The target is a stress-response A/B barrel domain-containing protein from Subtercola.

Target sequence: MIRHVVTFTLADPSPEKRAEQALFVASQLRSLVGVVHEIIALDVVTDVNATPGNAHVALISDYEDQAALDRYQVHPDHVRVSSSIKPFFAARAAIDFEV

Starting minibinder sequence: SQLEFFSEFFALLEKLKDAGEKEKEEIKKELKELAKDFFKDDPEIAELIEEFVDEGEDPAAIHVAANAAAAGKSAEQVKEQVDDYENGNNDMNI

Backbone model:
Amino acid sequence: MIRHVVTFTLADPSPEKRAEQALFVASQLRSLVGVVHEIIALDVVTDVNATPGNAHVALISDYEDQAALDRYQVHPDHVRVSSSIKPFFAARAAIDFEV
Amino acid sequence: SQLEFFSEFFALLEKLKDAGEKEKEEIKKELKELAKDFFKDDPEIAELIEEFVDEGEDPAAIHVAANAAAAGKSAEQVKEQVDDYENGNNDMNI
């Protein structure tokens, strides 16, 4: 099983606006569960410390194998959601590993 | 608030997908009122989003435009992000 972890830094300089954007981003990512069937599990979390250098949002998701993760990434609903939330991000980092 | 705009605008776009022609007109009016209010300090952006609402056939493209505008993108950048979506050009994997 592959665990896909993605962290996002939000671009807006306002902590209040970033917090609202993070909630919206989380709701959009969670909407993929039950639509993109390759997703075995999906969690979205937000940073609690606001430490400089920390990301603001993290996606933690599980897929059967690499092929399932690849199908997730090209799935039309994933493309739709990623395009809609992309404007809020300044940076993205990802790691994929076996669990 | 931004969150209120995001939630209300998205909910209306979801209703637009299944609406009949009379209901579509009412929903588009509501979408334009929300955009006009939220973007009141940037008339160029407000007018651009209203144009996407009026002319757009795909609610998902309208959603991309509204979110890009809410993120502070310029009118040119909003149009570019909508074009990228419509042409299947997504350079950020999530």

Every structure here is computed, and every statement about binding is inferred from those models rather than measured.

## Design 1: binder positions 2 and 85

The first design puts tyrosine in place of Gln2 and alanine in place of Tyr85. Gln2, in helix 1, hydrogen-bonds to the target's Lys17, Glu20 and Gln21, while Tyr85, in helix 5, rests against its Arg80 and Ser83.

Predicted affinity falls sharply, and the model finds no convincing arrangement for the complex. Either the altered hydrogen bonding or the missing ring could be responsible. The starting design remains the template, the best so far and the base for further swaps.

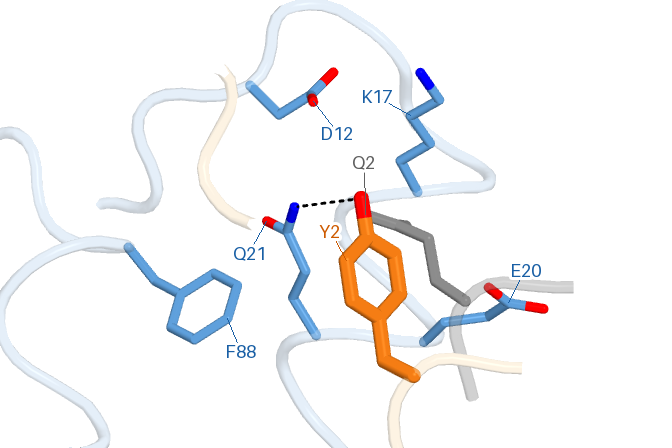
Tyrosine in place of Gln2 near target Lys17, Glu20 and Gln21, with the old side chain gray, the new one orange and target residues blue. Only one of the repeated predictions is pictured each time, with dashes for its possible hydrogen bonds; some don't hold up in repeat predictions, and the text doesn't count them.

## Design 2: binder positions 67 and 91

Here arginine goes in place of Asn67, and asparagine in place of Asp91. From helix 4, Asn67 touches target Phe24 and Phe88 and hydrogen-bonds to the backbone of Ser84. Asp91, in the binder's tail, forms a salt bridge with target Lys86.

The pair is expected to reduce affinity greatly, and the binder cannot be placed reliably. Arginine may be too long for its aromatic surroundings, and asparagine gives up the bridge's negative charge.

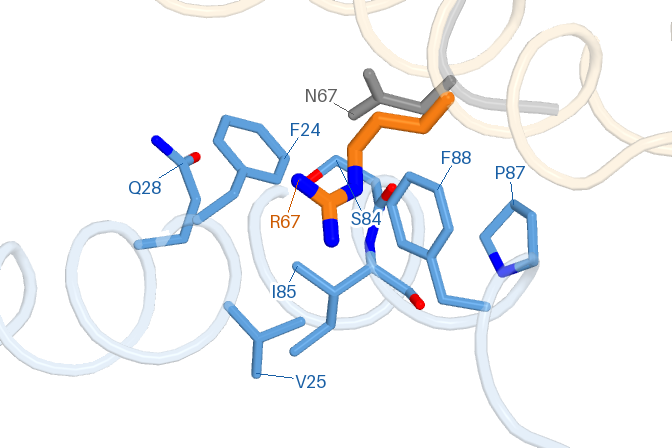
Arginine in place of Asn67, overlaid on the template's pose near target Phe24, Ser84 and Phe88.

## Design 3: binder positions 10 and 68

This design has methionine in place of Phe10, which grazes target Gln28, and aspartate in place of Ala68, which sits against target Pro87.

The predicted effect is strongly negative, with no trustworthy binding mode. Pressing a charge against proline's nonpolar ring is a plausible cost, though the methionine may contribute.

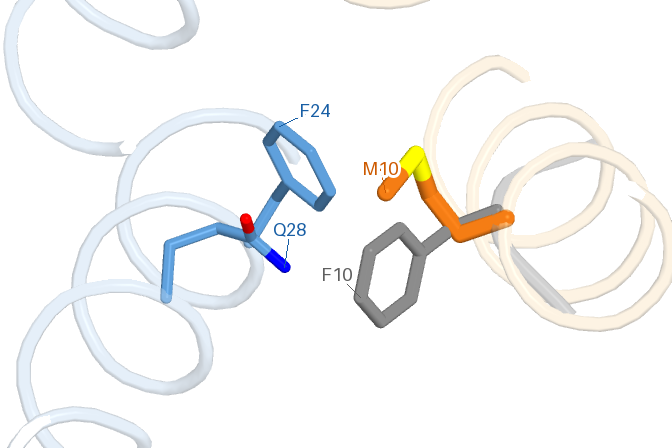
Methionine in place of Phe10, laid onto the template's pose beside target Phe24 and Gln28.

## Design 4: binder position 81

The only swap is phenylalanine in place of Gln81, a helix 5 residue touching target Pro87.

Predicted affinity rises substantially, and this design becomes the template. Phe81 contacts target Lys86 as well as Pro87, and binder Asn67 settles against target Ser84. An aromatic face probably suits the proline ring and lysine's hydrocarbon stem better than a polar amide does.

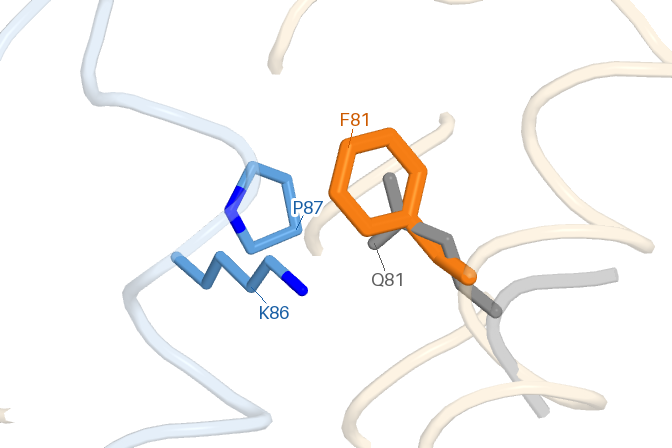
Phenylalanine in place of Gln81, with target Lys86 and Pro87.

## Design 5: binder position 2

Next comes tryptophan in place of Gln2, which in the new template hydrogen-bonds to target Gln21.

Predicted affinity is much lower. The ring reaches target Glu20, Gln21 and Phe24, but the hydrogen bond goes, and binder Leu3 and Phe6 lose touch with target Leu23 and Gln21, respectively. The bulky ring seems to make its contacts at its neighbors' expense.

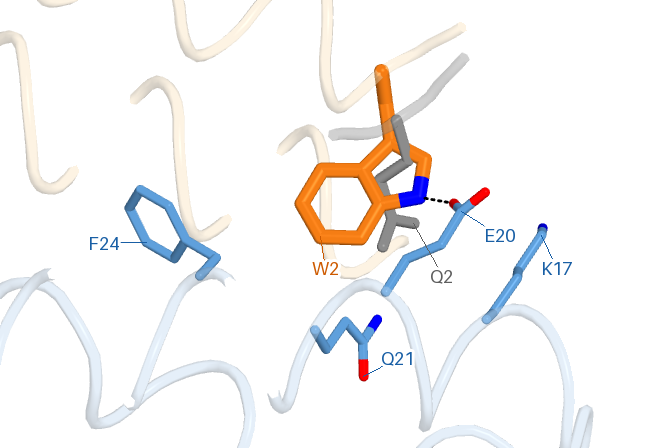
Tryptophan in place of Gln2, among target Glu20, Gln21 and Phe24.

## Design 6: binder positions 67 and 81

Glutamate in place of Asn67 is paired with glycine in place of Phe81. Asn67 nestles among target Phe24, Ser84 and Phe88, bonding to the Ser84 backbone, and Phe81 covers target Lys86 and Pro87.

Together they are predicted to diminish binding severely, leaving the binder's position uncertain. Both are suspects: glutamate cannot donate asparagine's hydrogen bond, while glycine removes the ring and tends to loosen helices.

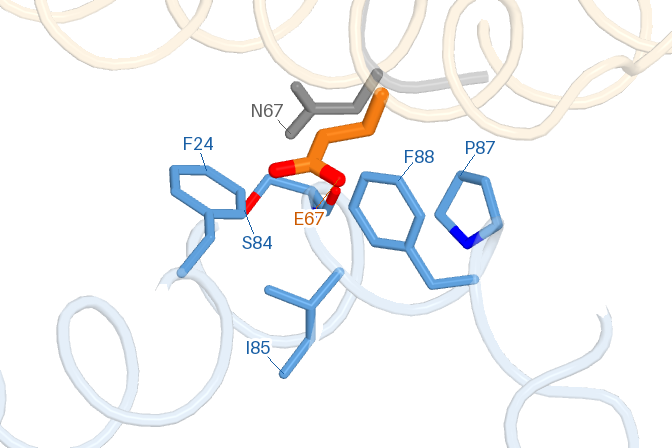
Glutamate in place of Asn67, superposed on the template's pose near target Phe24, Ser84 and Phe88.

## Design 7: binder positions 6 and 94

Now leucine stands in place of Phe6, and alanine in place of Ile94. Phe6 meets target Gln21, Phe24 and Phe88. Ile94, the binder's last residue, touches target Phe8, Ser82 and Ile85, and its backbone hydrogen-bonds to Tyr72 and His78.

The predicted effect is positive, and both swaps enter the template. Leu6 keeps the Phe24 and Phe88 contacts, while binder Phe10 gains contact with Phe24 and Asn67 loses it. Ala94 still touches Phe8, its backbone now bonding to target His4, Tyr72 and Ser82. Smaller side chains may let helix 1 and the tail seat better, but neither swap can claim the gain alone.

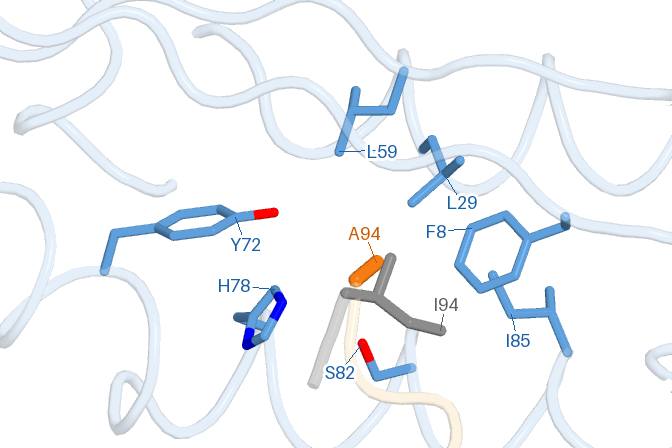
Alanine in place of Ile94, with target Phe8, Tyr72, His78, Ser82 and Ile85.

## Design 8: binder positions 7 and 64

This design uses leucine in place of Ser7, which brushes target Phe24, and isoleucine in place of Val64, which lies against target Ser83 and Ser84.

Predicted affinity is about the same, so the template stays. Ile64 keeps valine's partners. Leu7 leans on Phe24, which regains binder Asn67 but loses Phe10, suggesting a reshuffle with little net benefit.

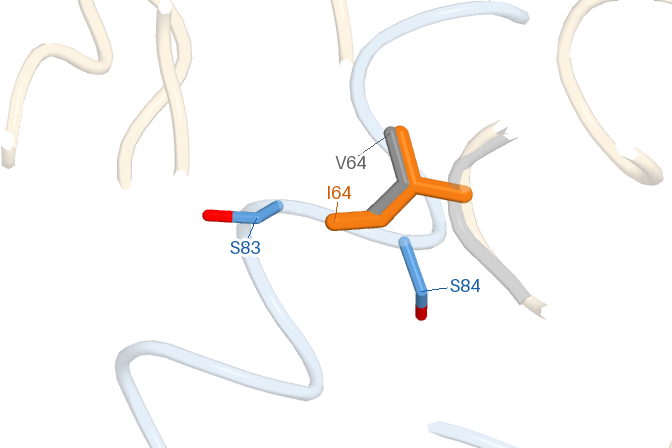
Isoleucine in place of Val64, beside target Ser83 and Ser84.

## Design 9: binder positions 2 and 64

Methionine in place of Gln2 accompanies isoleucine in place of Val64. Gln2 now touches target Gln21 and bonds through its backbone to Glu20, while Val64 faces the target's Ser83 and Ser84.

The predicted effect is neutral. Met2 lies along target Lys17 and Gln21, and Ile64 meets the same serines. Binder Ser1 and Asn90 gain hydrogen bonds to target Glu20 and Ser82, respectively, but binder Lys73 leaves target Pro87. These shifts may cancel out.

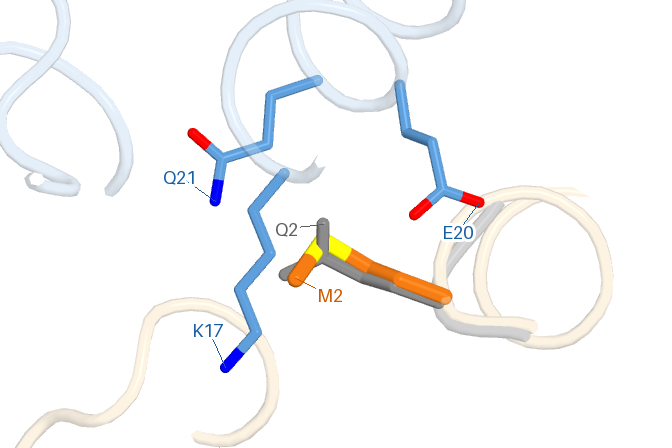
Methionine in place of Gln2, near target Lys17, Glu20 and Gln21.

## Design 10: binder position 64

Asparagine goes in place of Val64, the helix 4 residue against target Ser83 and Ser84.

Predicted affinity falls steeply, and no dependable complex emerges. Serines might seem to invite a polar partner, but since isoleucine is tolerated, this spot probably needs a nonpolar side chain lying snugly along the target's helix.

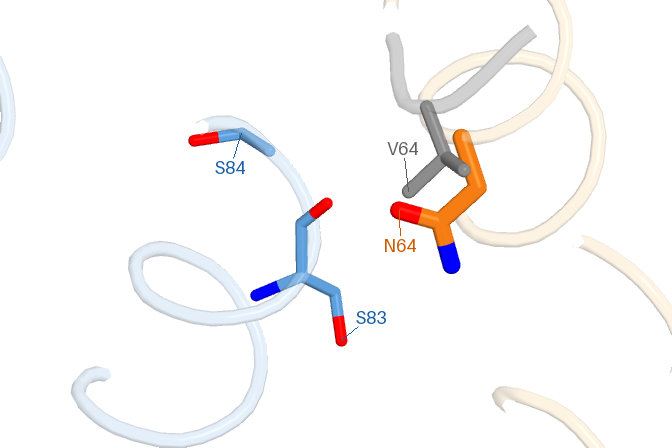
Asparagine in place of Val64, with target Ser83 and Ser84.

## Design 11: binder position 7

Leucine in place of Ser7 appears alone, where the serine only skims target Phe24.

Predicted affinity holds steady. Again Leu7 meets Phe24 as binder Phe10 lets go, so one hydrophobic contact apparently just replaces another.

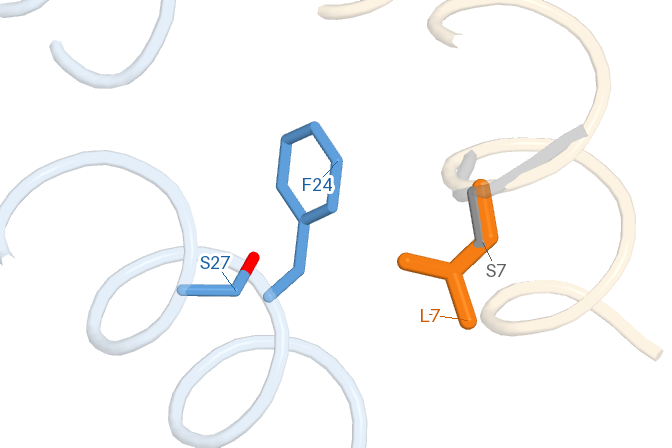
Leucine in place of Ser7, near target Phe24 and Ser27.

## Design 12: binder position 17

The swap is arginine in place of the binder's Lys17, a helix 1 residue close to the positively charged target Arg80.

It is expected to leave affinity essentially unchanged. Binder Asn90 picks up a hydrogen bond to target Ser82, but arginine is also positive, so any repulsion from Arg80 presumably persists.

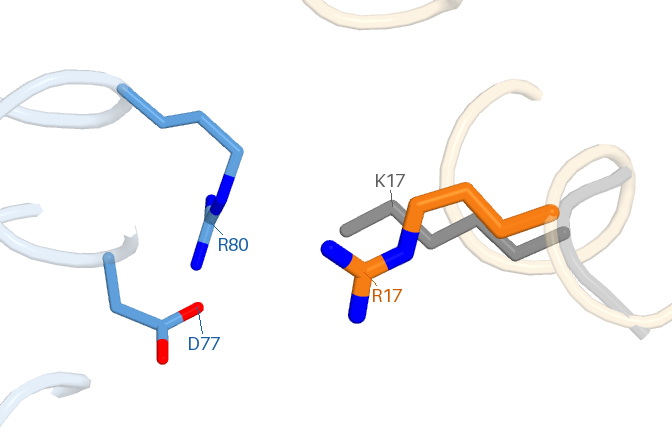
Arginine in place of binder Lys17, near target Asp77 and Arg80.

## Design 13: binder position 68

Here methionine is in place of Ala68, whose methyl group meets target Pro87.

This is predicted to diminish binding drastically, and the model cannot settle on a docked position. Methionine is nonpolar, so size is the likely problem. A tight gap would also fit the result with aspartate in design 3.

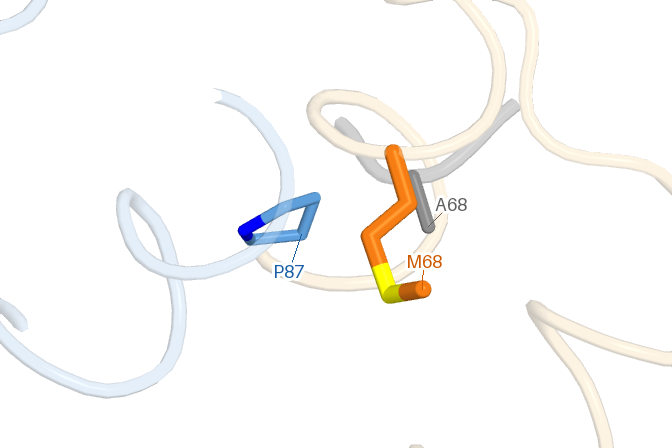
Methionine in place of Ala68, laid onto the template's pose beside target Pro87.

## Design 14: binder position 2

This time methionine in place of Gln2, the neighbor of target Glu20 and Gln21, is the sole swap.

Little changes in predicted affinity. Met2 again touches target Lys17 and Gln21, binder Ser1 bonds to Glu20, and binder Lys73 parts from Pro87. A slim, flexible chain seems acceptable where tryptophan's ring is not.

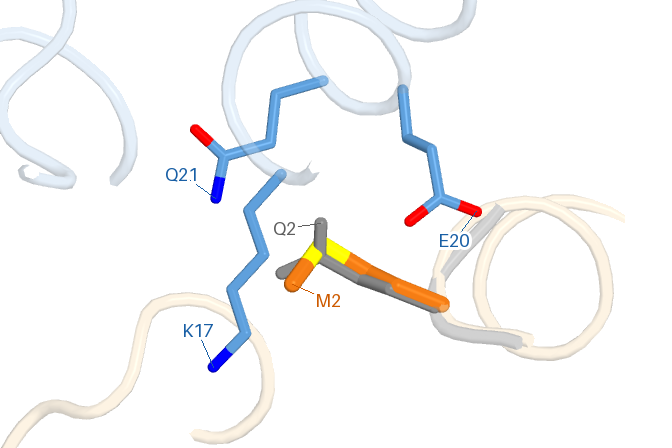
Methionine in place of Gln2, with target Lys17, Glu20 and Gln21.

## Design 15: binder positions 7 and 17

Leucine in place of Ser7, at the edge of target Phe24, joins arginine in place of binder Lys17, near target Arg80.

Predicted affinity stays level. Leu7 takes over Phe24 from binder Phe10, Arg17 still faces a like charge, and binder Lys73 slips off target Pro87. The swaps appear to offer no more together than apart.

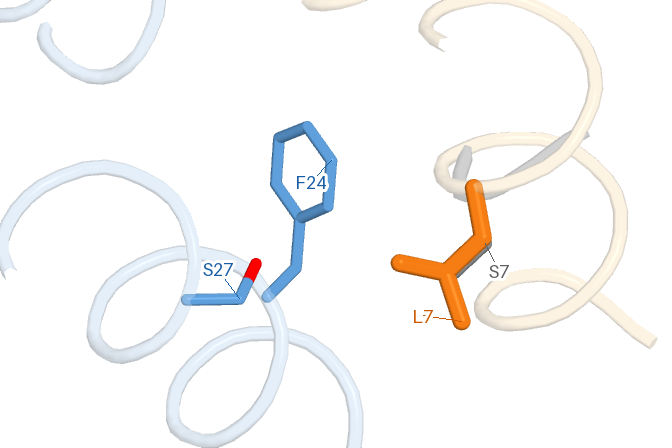
Leucine in place of Ser7, beside target Phe24 and Ser27.

## Design 16: binder position 10

Alanine goes in place of Phe10, which in the template touches target Phe24 and Gln28.

The predicted effect is negligible. Ala10 retains Phe24 and gives up Gln28, so the ring looks dispensable. That points, indirectly, to the aspartate as the trouble in design 3.

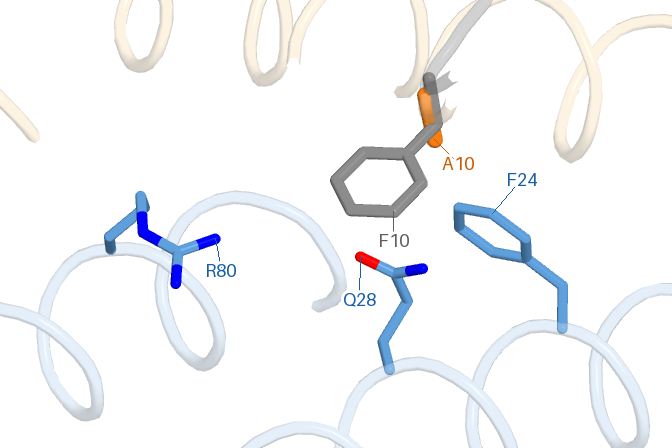
Alanine in place of Phe10, with target Phe24, Gln28 and Arg80.

## Design 17: binder positions 2 and 91

This design sets proline in place of Gln2 and isoleucine in place of Asp91. Gln2 touches target Gln21 and bonds by its backbone to Glu20, and Asp91 pairs with target Lys86.

Predicted affinity is far lower, with no credible placement of the binder. Proline lacks a backbone NH to donate, and isoleucine cannot form a salt bridge. Either loss could explain it.

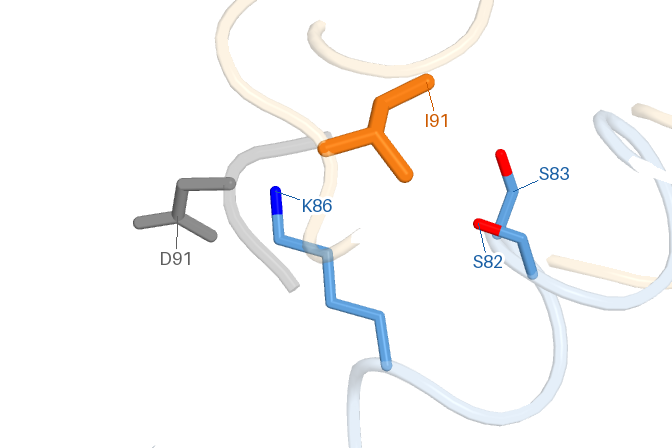
Isoleucine in place of Asp91, near target Ser82, Ser83 and Lys86.

## The best design and its interface

Design 7 is the best overall, with a confidently modelled interface and much higher predicted affinity than the start. It carries leucine in place of Phe6, phenylalanine in place of Gln81 and alanine in place of Ile94.

Final sequence: SQLEFLSEFFALLEKLKDAGEKEKEEIKKELKELAKDFFKDDPEIAELIEEFVDEGEDPAAIHVAANAAAAGKSAEQVKEFVDDYENGNNDMNA

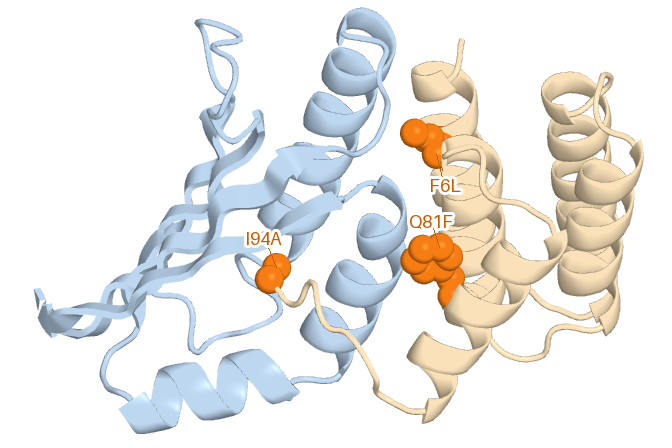
The final complex, with the target pale blue, the binder pale orange and the side chains that differ from the start as orange spheres.

The predictions favor close, nonpolar cover for the target's stretch from Ser83 to Phe88. That means an aromatic ring at binder position 81 over Lys86 and Pro87, a small residue at 68, and valine or isoleucine at 64. They disfavor bulk at 68 and polar asparagine at 64.

They also favor keeping binder Asn67 bonded to the target's Ser84 backbone and Asp91 paired with Lys86, although both were only changed alongside other swaps. Leucine at 6, against target Phe24 and Phe88, and alanine at 94, with its backbone bonded to target His4, Tyr72 and Ser82, are favored as a pair.

Binder positions 7 and 10 look forgiving, and lysine and arginine are interchangeable at 17. At position 2, the predictions favor a slender glutamine or methionine and argue against a bulky ring.